Designing an antibody Fv against an AlpA family regulator

How does an antibody grip a surface that mixes positive charges, exposed hydrophobic side chains and a loop offering bare backbone? That is the problem posed by this site on an AlpA family transcriptional regulator from Azonexus. All structures and outcomes described here are model predictions, and none comes from an experiment.

The target sequence, which may be a single domain of the protein: MVNKEKVLAEEEKLVARQRAEARRAIVHQLLEQFSRLPNEAHVRLPVVMALYACSAATVWRNVKTGAVPVPRKFGSRVTAWNVGELRASLAA

The starting antibody Fv: VH: EVQLVESGGGLVQPGGSLRLSCAASGFTFGFYVMSWVRQAPGKGLEWVSLISGNGSNIYYADSVKGRFTISRDNSKNTLYLQMNSLRAEDTAVYYCARFDLEEGYWYFDVWGQGTLVTVSS VL: DIQMTQSPSSLSASVGDRVTITCQASQDISDYLNWYQQKPGKAPKLLIYDATSLQTGVPSRFSGSGSGTDFTFTISSLQPEDIATYYCQQHWDLRFTFGQGTKVEIK

The predicted pose of the binder on its target:
Amino acid sequence: MVNKEKVLAEEEKLVARQRAEARRAIVHQLLEQFSRLPNEAHVRLPVVMALYACSAATVWRNVKTGAVPVPRKFGSRVTAWNVGELRASLAA
Amino acid sequence: EVQLVESGGGLVQPGGSLRLSCAASGFTFGFYVMSWVRQAPGKGLEWVSLISGNGSNIYYADSVKGRFTISRDNSKNTLYLQMNSLRAEDTAVYYCARFDLEEGYWYFDVWGQGTLVTVSS
Amino acid sequence: DIQMTQSPSSLSASVGDRVTITCQASQDISDYLNWYQQKPGKAPKLLIYDATSLQTGVPSRFSGSGSGTDFTFTISSLQPEDIATYYCQQHWDLRFTFGQGTKVEIK
Repeated sequence: MVNKEKVLAEEEKLVARQRAEARRAIVHQLLEQFSRLPNEAHVRLPVVMALYACSAATVWRNVKTGAVPVPRKFGSRVTAWNVGELRASLAA
Repeated sequence: EVQLVESGGGLVQPGGSLRLSCAASGFTFGFYVMSWVRQAPGKGLEWVSLISGNGSNIYYADSVKGRFTISRDNSKNTLYLQMNSLRAEDTAVYYCARFDLEEGYWYFDVWGQGTLVTVSS
Repeated sequence: DIQMTQSPSSLSASVGDRVTITCQASQDISDYLNWYQQKPGKAPKLLIYDATSLQTGVPSRFSGSGSGTDFTFTISSLQPEDIATYYCQQHWDLRFTFGQGTKVEIK
């Protein structure tokens, strides 16, 4: 009983650690992709979240305040941000 | 509870200028996009301008670009519209409106009572 | 520019009647369409957002449908307090074009 409960707790910690590492790798990949894009390109919410280091809810709040540029619509709930506008916003 | 109150409308000659104000209360003004929407007598609604919470993102309808300036003072909870080079076709009731912008939901959710601007000789 | 054309421009109906208003966009705007009610002498009020979704506090007799270019607004059973002008409005782009409006009156 005690050994089984300890084994399950250690497995849960390992899974949580693996998930955190995967998330960090995804963010790094998104930022590397962004650095290579031309200013005319558009990027979707996950890249914007990585750029501003914030949640989706915080991105939308900051669109309202003006800290994040207003995105463009591309149909069926598809929303994307201009790369050049994002770069200008981050440099300010 | 949430209220928007416009003021500053009146009679002005063509080529003249007028400044509209909108006093906001009941919400955190600086967190919201604000807008002006107008309605000519007996006509429909026409969007005029939009300004982000911190004032950094500003958009105008083509009909008013270069003549109107939207601004805000968040310390006074007040939205402004400076109208220059006024024309007869600018005659309208001007509404202050709170704009809500979220993924998929972009709409004017709170409106003021409006202030009448008449541009006439 | 996106043009929004409403039909009819006005109508007169009896209490309890089903009322239907149409709105046509000059291009595909997906479901990015709102409906507003403006009672005489009052500011507009949002009723329906994103073509079909009822705003909080709006009676269920109001409904919307459609996508793309053709949209419909319905009052299932007209009430005396529904005397107003109704406007569609696109939010596909930052022009926010309104329709010309439909005036609804009671016979």

Residues are numbered sequentially along each chain, not by an antibody numbering scheme. Each candidate is built on the current lead, initially this starting design, and compared with it.

What happens when heavy-chain S52M is paired with light-chain Y32E?

Result: The candidate ranks far worse and is set aside. In the lead, heavy-chain S52 only grazes target residues V63 to G66, while light-chain Y32 rests against target K73 and hydrogen-bonds to the backbone of target R77. The candidate has no reliable modelled pose. Methionine may crowd the site, and glutamate cannot replace a ring's packing surface, but the two effects cannot be separated.

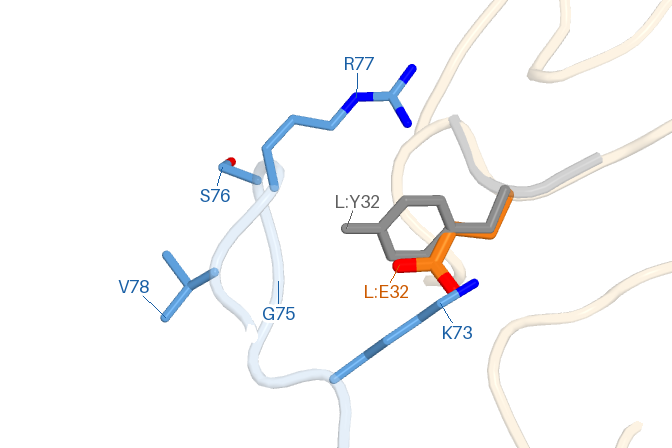
Light-chain Y32E is overlaid on the earlier pose near target K73 and R77, with the old side chain gray, the new one orange and target residues blue. Only one of the repeated predictions is pictured each time, with dashes for its possible hydrogen bonds; some don't hold up in repeat predictions, and the text doesn't count them.

What does heavy-chain Y59V do?

Result: Computed binding goes down, so the tyrosine stays. Heavy-chain Y59, in CDR-H2, lies against target V70, and with valine the antibody cannot be placed with confidence. Valine is hydrophobic too, but is probably too short to cover the same patch.

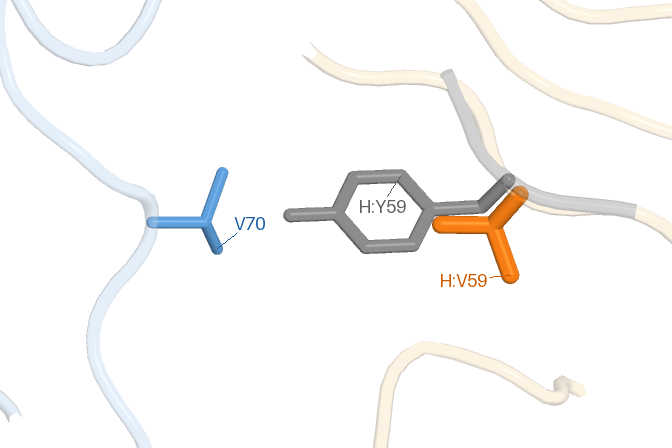
Heavy-chain Y59V is shown beside target V70.

How does light-chain W92F fare?

Result: Predicted binding is improved, and this candidate becomes the current lead. The CDR-L3 tryptophan contacts target F74 and G75; phenylalanine keeps both and adds target K73. The smaller ring may settle more closely along this strand while still supplying an aromatic face.

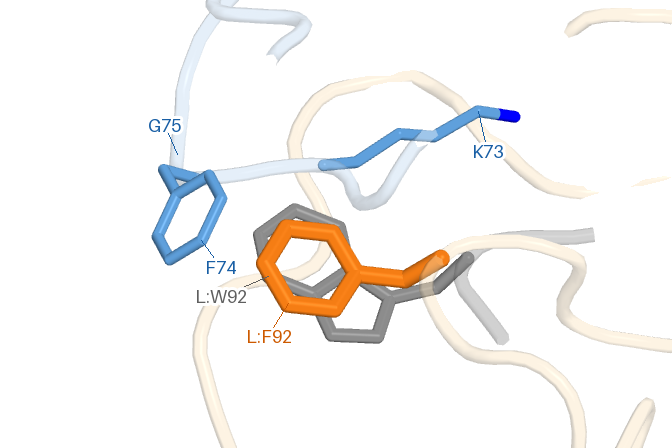
Light-chain W92F is shown with target K73, F74 and G75.

What is the effect of heavy-chain G30E/N57Q?

Result: The pair is predicted to be neutral and is not carried forward. Heavy-chain position 30 hardly reaches target T65 as either glycine or glutamate. At heavy-chain position 57, glutamine trades a hydrogen bond to the backbone of target V68 for one to the backbone of target G66, and also leans on that glycine. This looks like a roughly even exchange.

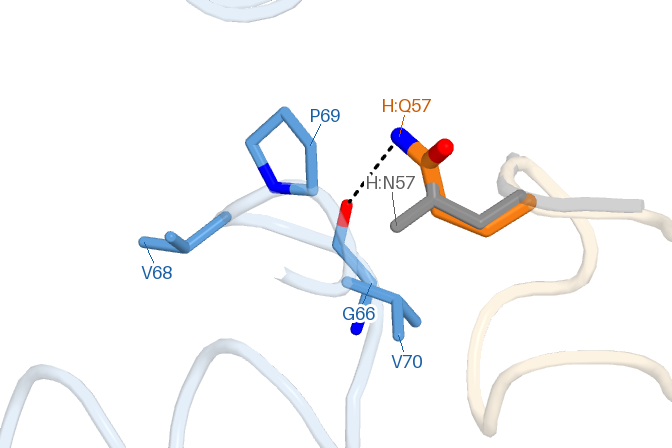
Heavy-chain N57Q is shown with target G66, V68, P69 and V70.

And heavy-chain S52I?

Result: It ranks worse, and serine is retained. Isoleucine presses against target T65, G66 and V70, making more contact than serine does, but its heavy-chain neighbours pay for it. G53 loses its backbone hydrogen bond with target T65, S56 loses its bond to the backbone of target G66, and Y59 comes off target V70. A small residue here seems to let the rest of CDR-H2 lie close to the target.

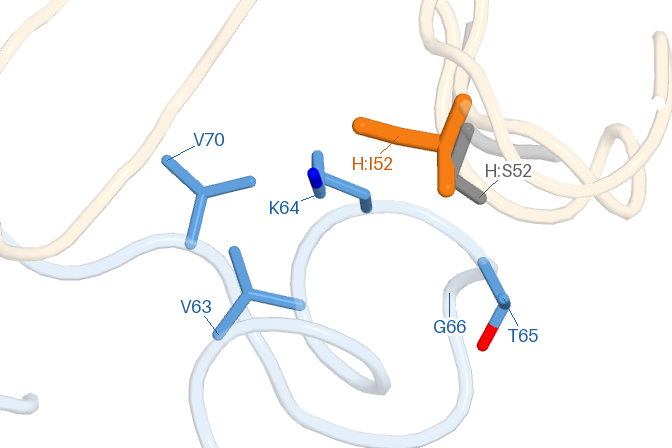
Heavy-chain S52I is shown among target V63, K64, T65, G66 and V70.

How does heavy-chain Y59V behave in a lead that carries light-chain F92?

Result: Predicted binding is sharply reduced, and the lead stands. The substitution again removes the ring that covers target V70, and again no trustworthy pose emerges. The change in the light chain evidently does not make this tyrosine dispensable.

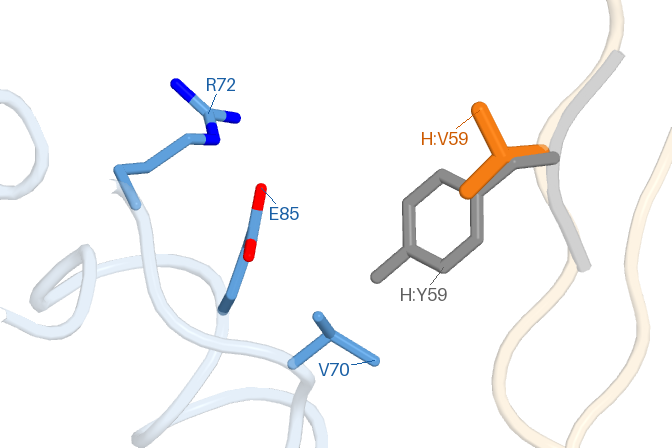
Heavy-chain Y59V is shown with target V70, R72 and E85.

What comes of heavy-chain N57R together with light-chain D31G?

Result: Computed binding goes up, and both substitutions enter the current lead. Where asparagine bonds to the backbone of target V68, arginine stretches across target G66 and P69 and hydrogen-bonds to the G66 backbone and to target S89. In CDR-L1, glycine gives up the aspartate's salt bridge with target R77, and light-chain Y32 loses its bond to that residue's backbone. Arginine's longer reach plausibly outweighs these losses, although neither substitution is tested alone.

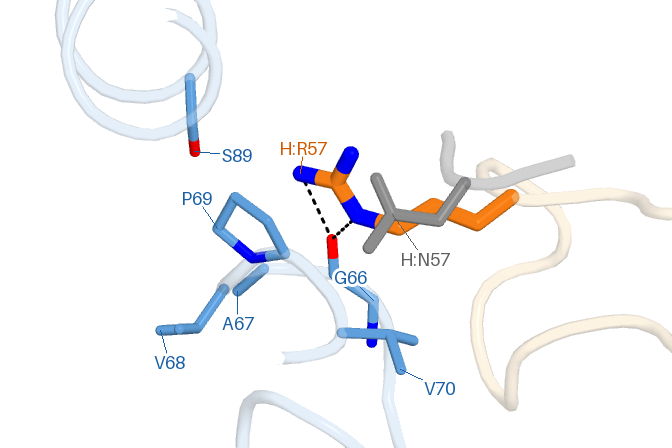
Heavy-chain N57R is shown with target residues G66 to V70 and S89.

What follows from heavy-chain L101Q?

Result: The substitution is predicted to be strongly deleterious and is dropped. This CDR-H3 leucine nestles against W60, V63 and K64 on a target helix, whereas the glutamine candidate has no dependable pose. A polar amide is probably a poor match for a patch formed by an indole ring and aliphatic carbons.

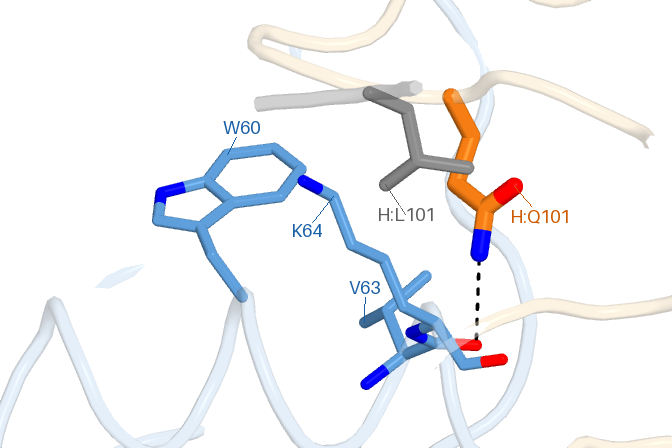
Heavy-chain L101Q is shown with target W60, V63 and K64.

How does heavy-chain Y32L compare with the current lead?

Result: It ranks far worse and is not kept. This CDR-H1 tyrosine only brushes target K64, yet with leucine the modelled binding arrangement becomes uncertain. Target contacts do not explain so large a loss; the ring may help support the antibody's own loops.

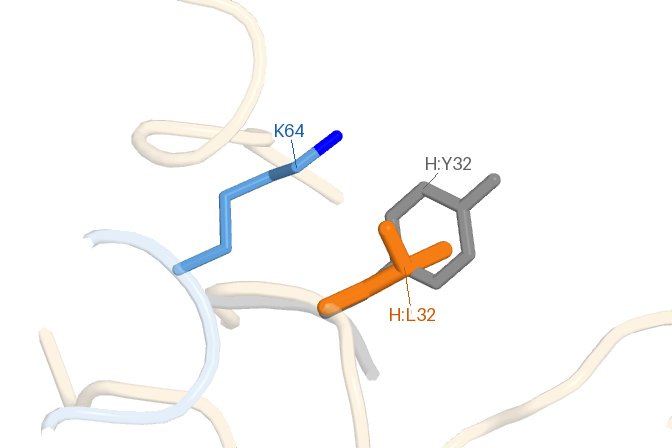
Heavy-chain Y32L is overlaid on the earlier pose near target K64.

What happens with heavy-chain E102R?

Result: Computed binding goes down steeply, leaving the lead unchanged. The CDR-H3 glutamate sits against target W60, which arginine scarcely contacts. The substitution also reverses a charge, and a positive side chain may be unwelcome near the helix that carries target K64.

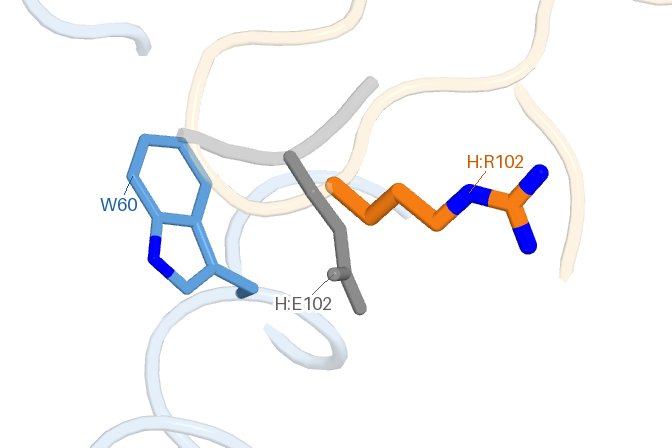
Heavy-chain E102R is shown beside target W60.

What does heavy-chain E103K do?

Result: Predicted binding is greatly reduced, and the glutamate stays. Heavy-chain E103 also rests on target W60, and the lysine candidate yields no convincing pose. The glutamate forms no salt bridge in the lead, so the loss may reflect a broader preference for an acidic CDR-H3 opposite this basic site.

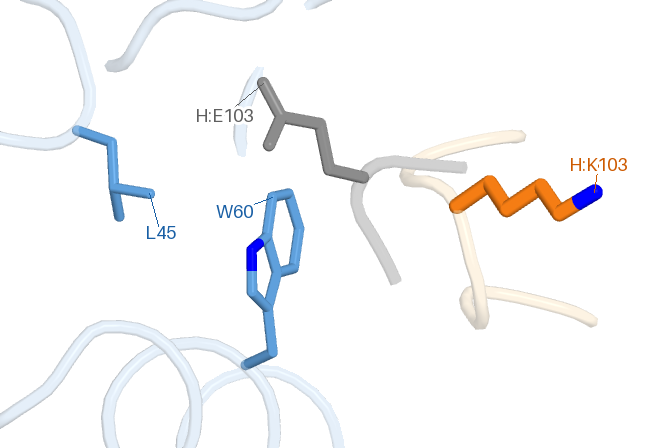
Heavy-chain E103K is shown with target L45 and W60.

How does heavy-chain D100W fare?

Result: This candidate ranks far worse and is discarded. The aspartate forms a salt bridge with target K64, and with tryptophan the complex cannot be modelled reliably. Loss of the charge pair, the bulk of the indole, or both could be responsible.

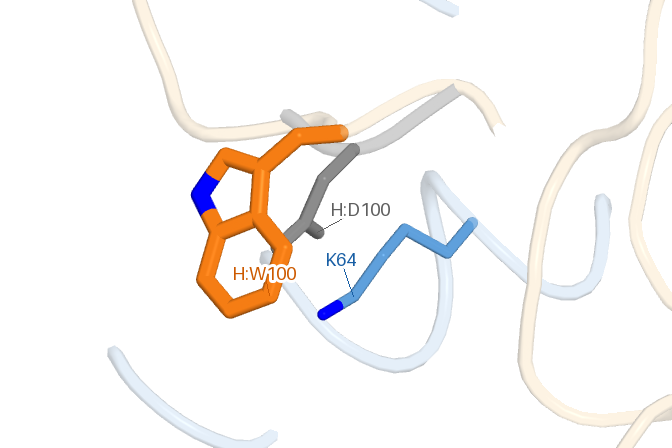
Heavy-chain D100W is overlaid on the earlier pose beside target K64.

What is the effect of heavy-chain R57S/D100E?

Result: The pair is predicted to be deleterious, so the lead is retained. Serine just skims target G66, giving up arginine's hydrogen bonds and its contact with target P69. Heavy-chain E100 preserves the salt bridge with target K64, and heavy-chain E102 gains one to the same lysine. With the charge pairing intact, loss of the arginine is the likelier cause, though a cost from D100E cannot be excluded.

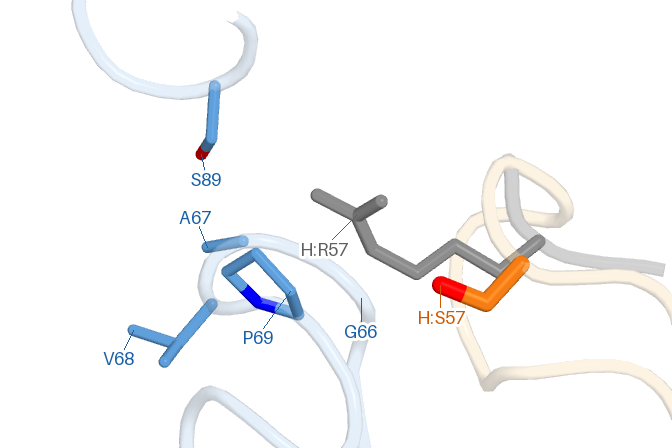
Heavy-chain R57S is shown with target residues G66 to P69 and S89.

And heavy-chain V33E?

Result: Computed binding goes down markedly, and valine is kept. This CDR-H1 residue lies against target K64; with glutamate, no credible pose is found. An acid might seem a natural partner for lysine, but heavy-chain D100 already fills that role. Another carboxylate may be costly to bury where a compact nonpolar group fits.

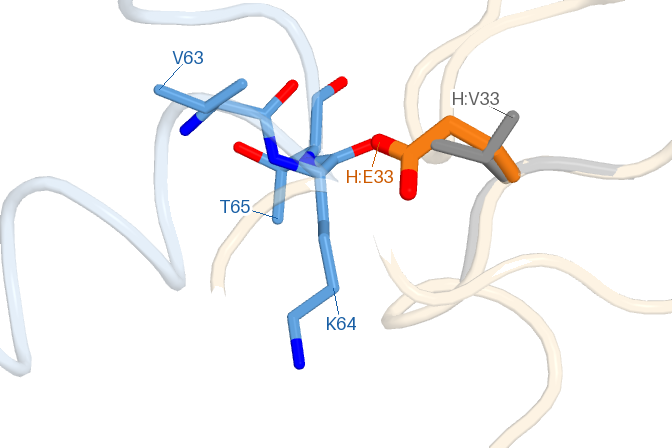
Heavy-chain V33E is overlaid on the earlier pose near target V63, K64 and T65.

What comes of heavy-chain E102D?

Result: The substitution is predicted to be beneficial and joins the current lead. Aspartate makes only glancing contact with target W60, less than glutamate does, so the contacts do not explain the gain. Arginine loosens the same contact with the opposite outcome, which suggests that negative charge matters more here than packing against the tryptophan.

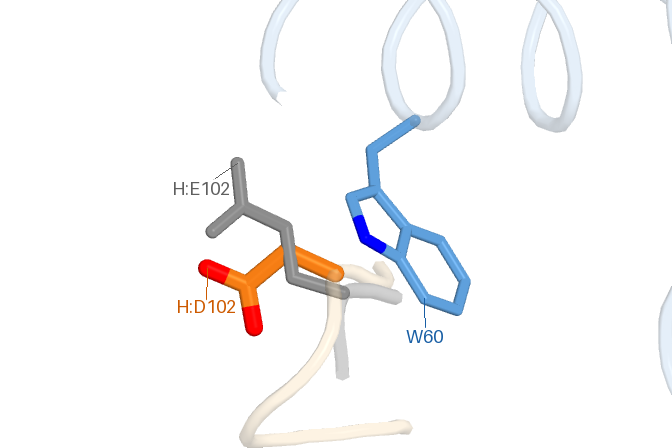
Heavy-chain E102D is shown beside target W60.

Which design ranks best overall?

It carries heavy-chain N57R/E102D and light-chain D31G/W92F. It ranks far better than the starting design, and its interface is predicted with moderate confidence.

Its sequence: VH: EVQLVESGGGLVQPGGSLRLSCAASGFTFGFYVMSWVRQAPGKGLEWVSLISGNGSRIYYADSVKGRFTISRDNSKNTLYLQMNSLRAEDTAVYYCARFDLDEGYWYFDVWGQGTLVTVSS VL: DIQMTQSPSSLSASVGDRVTITCQASQDISGYLNWYQQKPGKAPKLLIYDATSLQTGVPSRFSGSGSGTDFTFTISSLQPEDIATYYCQQHFDLRFTFGQGTKVEIK

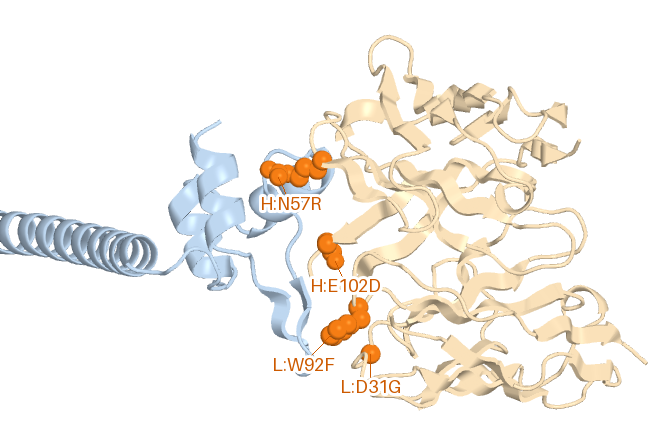
The whole final complex is shown with the target pale blue, the antibody pale orange and the side chains that differ from the start as orange spheres.

What does this target want from a binder?

At the helix bearing target W60 and K64, the predictions favor nonpolar packing flanked by negative charge. Heavy-chain L101 and V33 provide the packing, heavy-chain D100 pairs with the lysine, and heavy-chain positions 102 and 103 do best as acids, with aspartate preferred at 102.

Along target T65 to V70, they favor a close-fitting CDR-H2. A small heavy-chain S52 appears to leave room for its neighbours G53, N54 and S56 to hydrogen-bond to the target backbone. Heavy-chain Y59 lays a ring on target V70, and the long heavy-chain R57 reaches target S89, though its support comes only from paired substitutions.

Around target V70 to F74, the modelled interface is largely aromatic, using heavy-chain W106 and light-chain Y32, H91 and F92, alongside light-chain L94. Of these, only position 92 is tested alone, and phenylalanine ranks above tryptophan. A salt bridge to target R77 appears dispensable, at least when heavy-chain R57 is present.

In the heavy chain, the predictions argue against bulk at 52, tryptophan at 100, polar replacements at 33 or 101, positive charge at 102 or 103, and aliphatic replacements for the tyrosines at 32 and 59.